# A minibinder against a bacterial protein with an RNA polymerase L N-terminal domain

The target was a bacterial protein annotated as an RNA-directed RNA polymerase L N-terminal domain-containing protein, possibly represented here by a single domain.

Target sequence: MRNEKVRIGLFVHELLSKINTEKDIDKVLETYVLEGQITLEEKANIKDDLKKIIHQYSEFFDEKWKVINEKDIMISERGISRIYRPDRILKSDEGYIIVDFKTGMETEKNDKQIETYKSVLENLGMKVIKTQLIYL

The starting design was a minibinder of 79 residues: MSFEEILKKLAEILEHNGKPSVKREGDEYIIIFSPEDFMELVARSDEPLEASYEDGWVYLRMKGERLSEFFSRIRRRRR

Modelled complex:
Amino acid sequence: MRNEKVRIGLFVHELLSKINTEKDIDKVLETYVLEGQITLEEKANIKDDLKKIIHQYSEFFDEKWKVINEKDIMISERGISRIYRPDRILKSDEGYIIVDFKTGMETEKNDKQIETYKSVLENLGMKVIKTQLIYL
Amino acid sequence: MSFEEILKKLAEILEHNGKPSVKREGDEYIIIFSPEDFMELVARSDEPLEASYEDGWVYLRMKGERLSEFFSRIRRRRR
């Protein structure tokens, strides 16, 4: 029962990785229905969940952003390679926003992870204007 | 693949008038990007792009035999 909520949260996280704006919800979910991964009833419930998150955090799903979802940034310095995979990066002429989706409880570890992503982008010379954790 | 061919393929990938540099060291090619151009490549790649960063520039190194595979993994920009 409690594992069901965690499982749904992980699926919502996966779906958000394929969504730039609210307009993407139907086409993303329809693919899962057509492939038999979810039912029509499940689609309706999941769509409601996605809309609640997007409306609550509407700033980060605005059409004005160039969105980079779940892309690996691999940097080698002094022979050591490190790989970072921010959930969502938003770009505008004003700079970058980093958004990370979390399931479960707030932890100090979550804050440190998003600060690491910020440092990576800043070390590449990019202006990070905001970081945002979104708990699913 | 010649330098001119590499630069032509990069121009097809990058949306703006970015001017990446290419040089050769032995059997390796080094493609040099601004950070903004590198992030554009990251956005279009389905696989990790290993790079190094030094003094404002991003460096991708690969052997010449890997160039075709590299370009095949990058989604072309939409026109």

The site combined an exposed strand (target I73 to S76), a nonpolar patch that included target I68, L121, L124 and M126, and the target lysines K66, K71 and K91. The binder laid its second helix against the patch and paired the backbone of A51, in its third strand, with target M74 and S76. All structures and outcomes here are a model's predictions, plausible but untested by experiment.

## Y53F

Binder Y53, in the third strand, rested against target N123 and L124. Removing its hydroxyl left predicted affinity about the same, and the starting design remained the running best. Phenylalanine kept both contacts, suggesting that the ring did the packing.

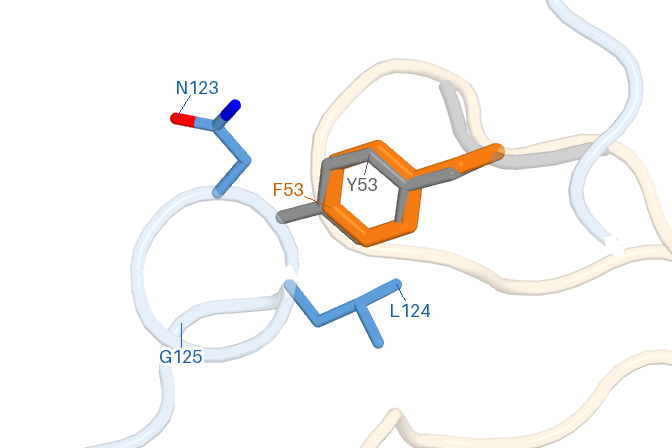
Y53F, with the old side chain in gray, the new one in orange, and target N123, L124 and G125 in blue. Throughout, dashed lines are the polar contacts of just the one model drawn; a bond that most other predictions lack is treated as absent in the text.

## A43M

Binder A43, in the second helix, touched target I68. With methionine there, the design came out behind in the prediction and was dropped. It could not be placed reliably on the target, perhaps because the long side chain lacked room.

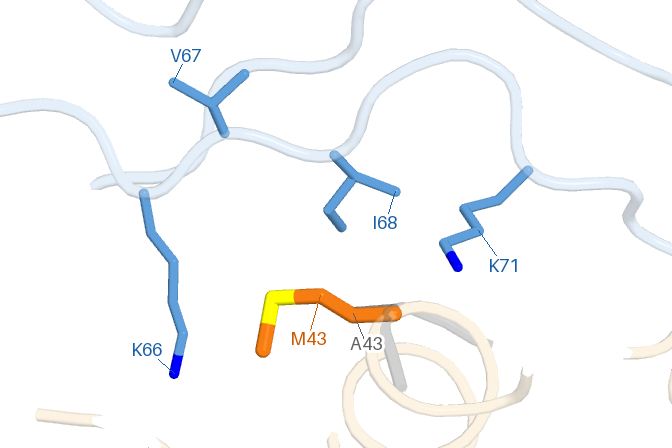
A43M beside target K66, I68 and K71.

## E36Q

Binder E36, in the second helix, formed a salt bridge with target K91 and both touched and hydrogen-bonded to target Y96. Glutamine finished level in the prediction and was not kept. It only grazed target M126, while new contacts elsewhere included a salt bridge from binder E15 to target K66. Either the charge was dispensable or those gains offset its loss.

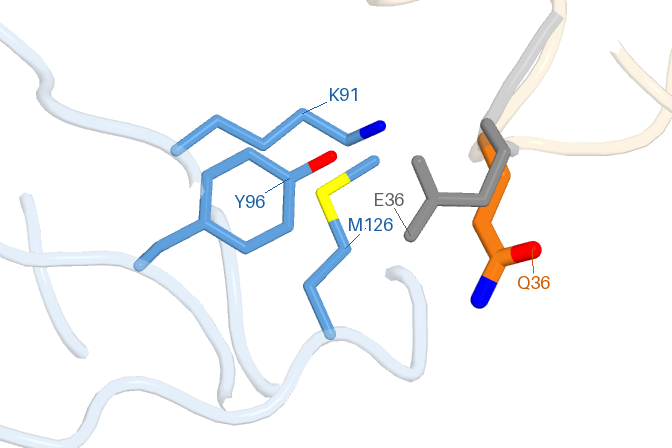
E36Q with target K91, Y96 and M126.

## E50S

From a binder loop, E50 lay across target M74 and S76 and hydrogen-bonded to target S81. Predicted affinity decreased with serine, so glutamate stayed. No dependable binding mode emerged; serine was probably too short to supply the same packing and reach.

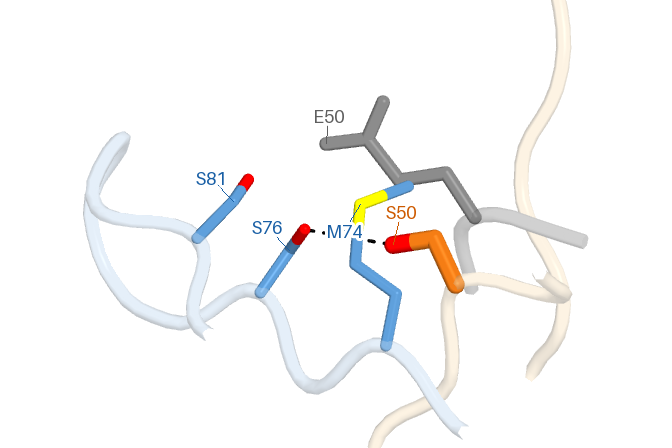
E50S near target M74, S76 and S81.

## V42H, A43L, S52Y and Y53I

In the binder's second helix, V42 brushed target K71 to I73 and A43 met target I68. In its third strand, S52 grazed target S76 and Y53 lay on target N123 and L124. Mutating all four gave a design that was inferior by the score and was discarded. Its placement was uncertain. Crowding along the helix or loss of the ring at 53 could have contributed, but neither was isolated.

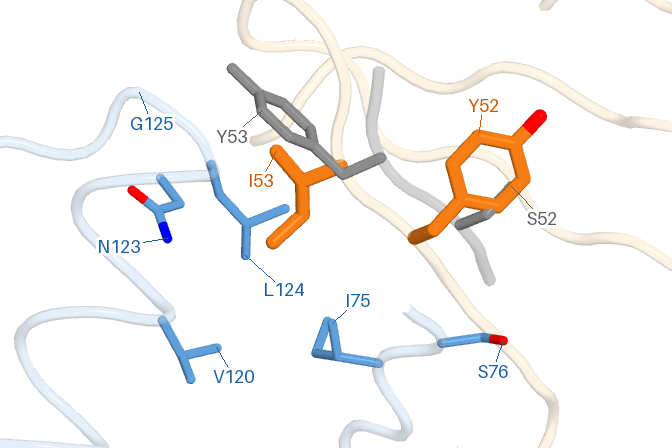
Y53I and S52Y with target I75, S76, N123 and L124.

## E36L

Leucine replaced binder E36, the partner of target K91 and Y96. This design fell behind in the prediction and was set aside. The model found no convincing arrangement for the complex. Since glutamine had been tolerated, the position may have needed a hydrogen-bonding group more than a charge.

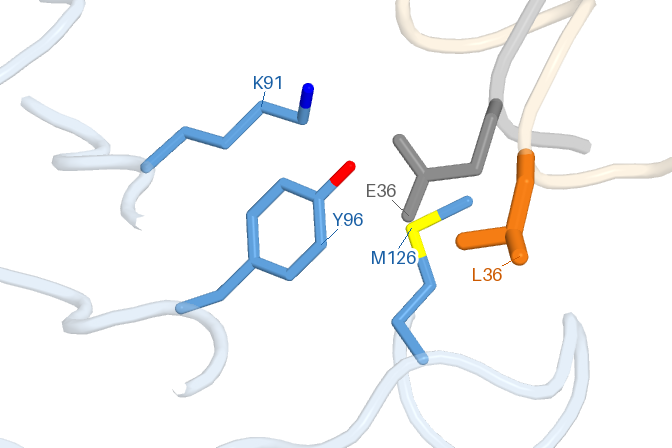
E36L beside target K91, Y96 and M126.

## F38Y

Binder F38, in the second helix, made only glancing contact with target I75. Predicted affinity increased with tyrosine, and this design became the running best. Y38 settled against target I75 and hydrogen-bonded to the backbone of target M74, while binder E15 gained a salt bridge with target K66. The hydroxyl probably helped fasten the helix to the target strand.

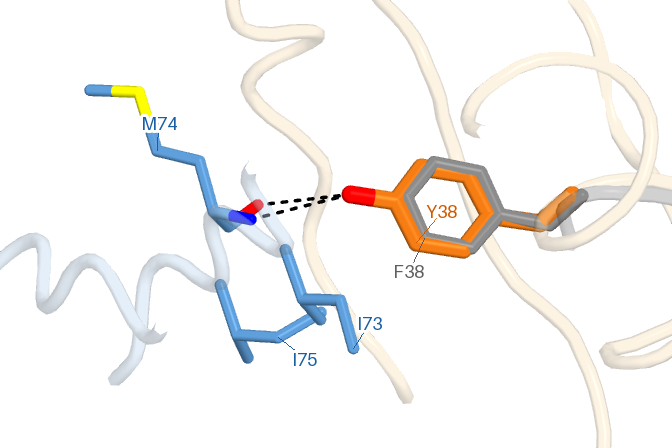
F38Y with target I73, M74 and I75.

## M39L

Binder M39, next along the helix, sat among target I73, L121 and M126. The leucine design came out ahead in the prediction, and the mutation was carried forward with F38Y. L39 contacted target I68, I73, Y96 and M126. Binder A51 and Y53 gained backbone hydrogen bonds to target S76, although binder D46 lost its salt bridge with target K71. Being less flexible than methionine, leucine may have fitted the nonpolar patch at a lower cost.

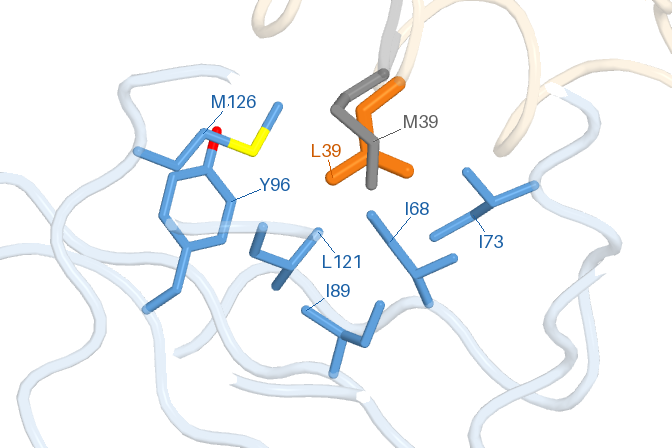
M39L among target I68, I73, Y96, L121 and M126.

## Y38F

With L39 in place, binder Y38, which bonded to the backbone of target M74 and touched target I75, reverted to phenylalanine. Predicted affinity decreased, and tyrosine was retained. The ring still met target I75 but the hydrogen bond was gone, further evidence that the hydroxyl mattered.

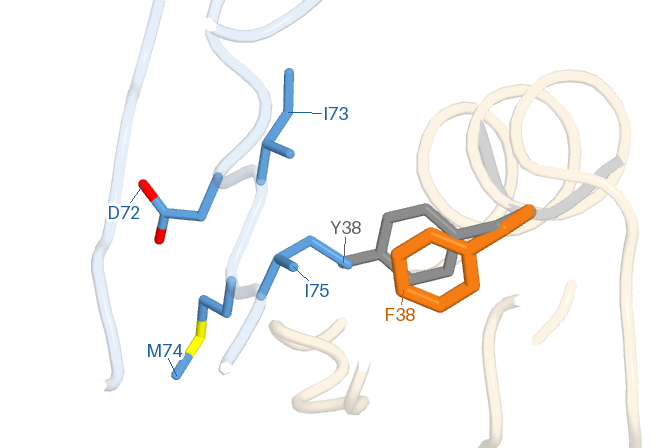
Y38F alongside target D72 to I75.

## E40D

Binder E40, in the second helix, had no consistent partner on the target. Shortening it to aspartate made no appreciable difference to the score, and the running best stood. D40 did form a salt bridge with target K91, but such pairs often gain little because both charges must shed water.

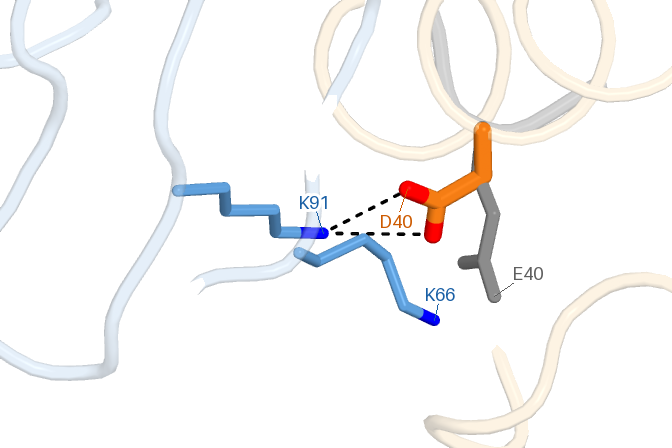
E40D with target K66 and K91.

## S52E

Binder S52 lay just within reach of target S76. Predicted affinity held steady with glutamate, which was not adopted. The contact remained marginal, suggesting that this side chain pointed largely away from the interface.

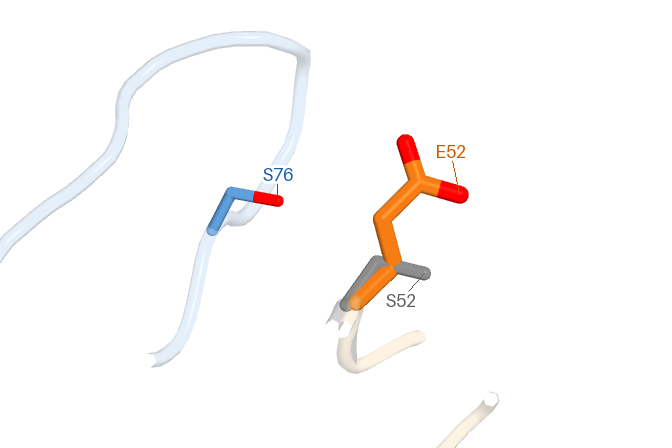
S52E near target S76.

## A43G

Glycine removed the methyl group with which binder A43 touched target I68. The design roughly tied with the running best and did not replace it. G43 only skimmed target I68 and K71. Elsewhere, binder L39 reached target I89, among other gains, and binder E50 lost its bond to target S81. The methyl appeared dispensable.

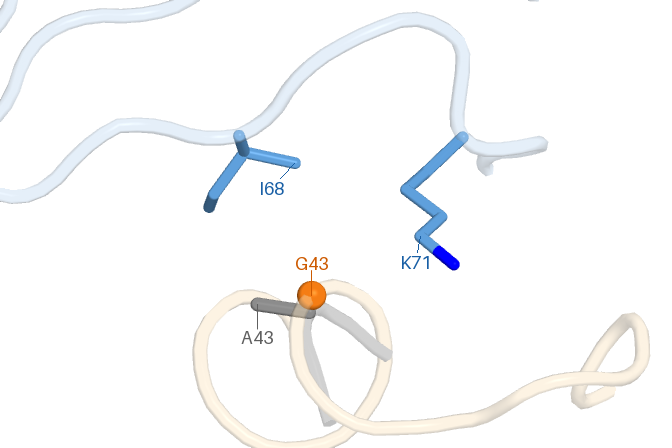
A43G beside target I68 and K71.

## P35W, E36D, D46Q and E50I

In the binder's second helix, P35 touched target L124 and E36 paired with target K91. Among its loop residues, D46 had no stable partner and E50 engaged target M74 and S81. With all four mutated, the design came out far behind in the prediction and was abandoned.

Yet binder W35 spread over target I73, I75 and L124 to M126, and binder D36 hydrogen-bonded to target Y96. Against this, the salt bridge to target K91 and the bond to target S81 disappeared. The contacts did not explain so large a fall or identify the mutation responsible.

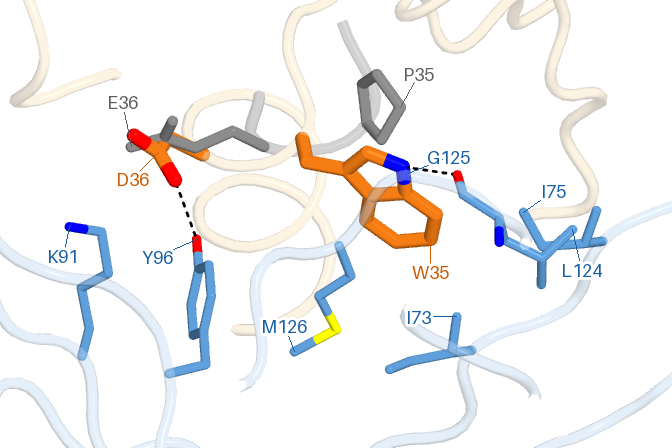
P35W and E36D with target I73, I75, K91, Y96, L124 and M126.

## F70L

Binder F70, in the third helix, made no lasting contact with the target. Leucine left predicted affinity essentially unchanged and was not carried forward. It found no partner either, as expected of a position outside the interface.

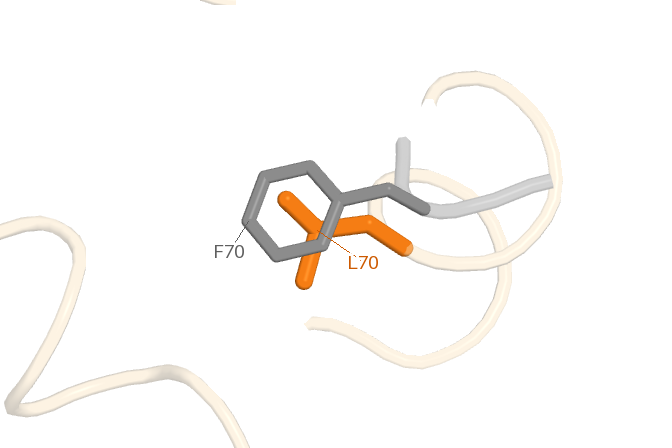
F70L, with no target residue near enough to draw.

## A43I

Isoleucine replaced binder A43 opposite target I68. Predicted affinity decreased sharply, and alanine stayed. I43 still touched target I68 and made a backbone hydrogen bond to target K71, but binder L39 lost contact with target I68. Taken with the methionine and glycine designs, this suggested that the position had little room for bulk.

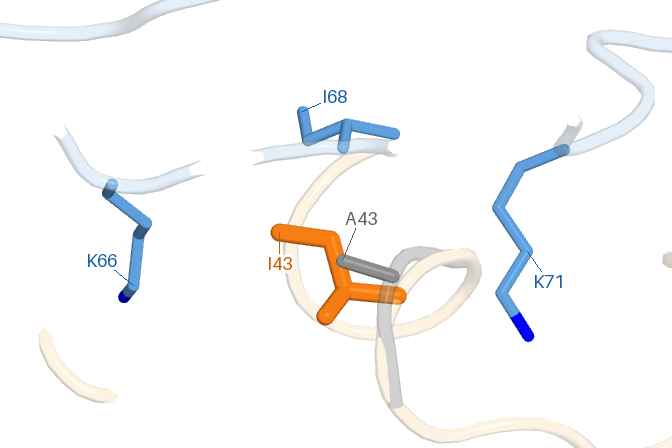
A43I with target K66, I68 and K71.

## E40D, A43G, E54K and V58M

Binder E40 and the third-strand E54 had no regular target contacts, while binder A43 touched target I68 and binder V58, in the fourth strand, touched target I75. The design with all four mutations was superior by the score and became the running best.

The new residues made little contact. D40 grazed target K66, G43 target I68 and K71, and M58 target I75 and L124; K54 had no steady partner. Binder P48 and E50 regained packing against target D72 and S76, respectively, but the backbone bonds gained with M39L were lost. These shifts offered no clear explanation. Because E40D and A43G had each been neutral alone, the gain presumably came from E54K, V58M or the combination.

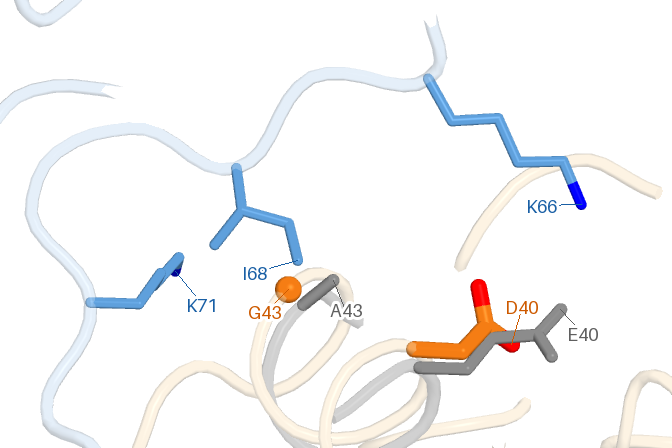
A43G and E40D beside target K66, I68 and K71.

## E36Y

In the running best, binder E36 only brushed target K91, Y96 and M126. Tyrosine drew level in the prediction and was not kept. Its ring lay against target Y96 and M126, it hydrogen-bonded to the backbone of target G125, and binder D40 paired with target K91. As with glutamine, a neutral side chain capable of hydrogen bonding seemed an adequate substitute.

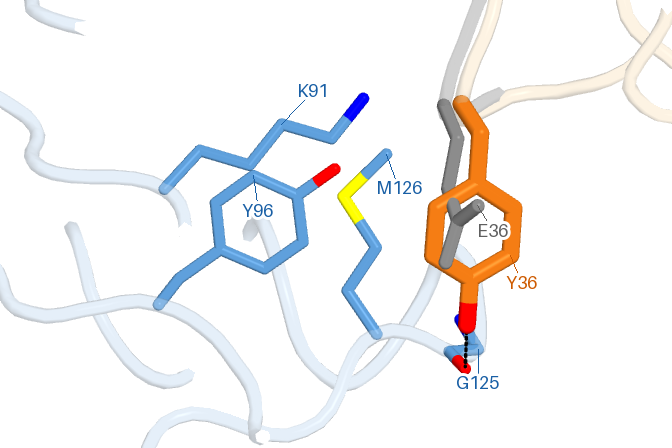
E36Y with target K91, Y96, G125 and M126.

## The final design and what the target favored

The best design carried F38Y, M39L, E40D, A43G, E54K and V58M. It came out far ahead of the start in the prediction, with a confidently modelled interface.

Final sequence: MSFEEILKKLAEILEHNGKPSVKREGDEYIIIFSPEDYLDLVGRSDEPLEASYKDGWMYLRMKGERLSEFFSRIRRRRR

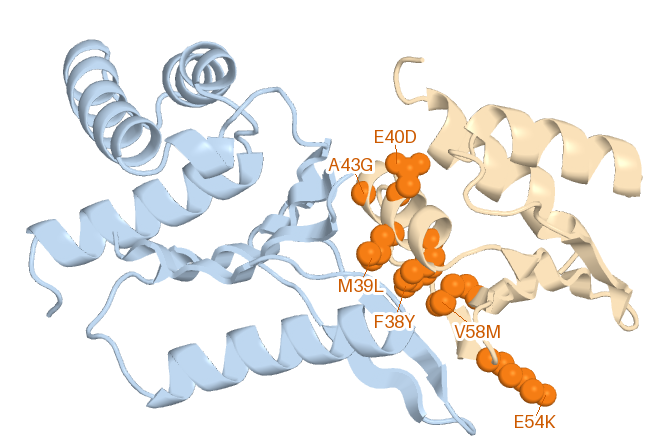
The final complex, with the target in pale blue, the binder in pale orange, and side chains that differ from the start as orange spheres.

The predictions favored a binder that engaged both the target's strand backbone and its nonpolar patch. Binder A51 paired with target M74 and S76, and tyrosine at binder position 38 added a hydrogen bond to the same strand. Leucine was preferred to methionine at 39, against target I73, Y96, L121 and M126. Binder P35 and an aromatic ring at 53 covered target L124, while glutamate at 50 reached target M74, S76 and S81. Binder E15 and the backbone of S45 met target K66 and K71, respectively.

The predictions also favored alanine or glycine at binder position 43 and a hydrogen-bonding side chain at 36. They disfavored bulk at 43, leucine at 36, serine at 50 and loss of the hydroxyl at 38. An extra salt bridge from position 40, or broader contact from 36, brought no predicted gain by itself.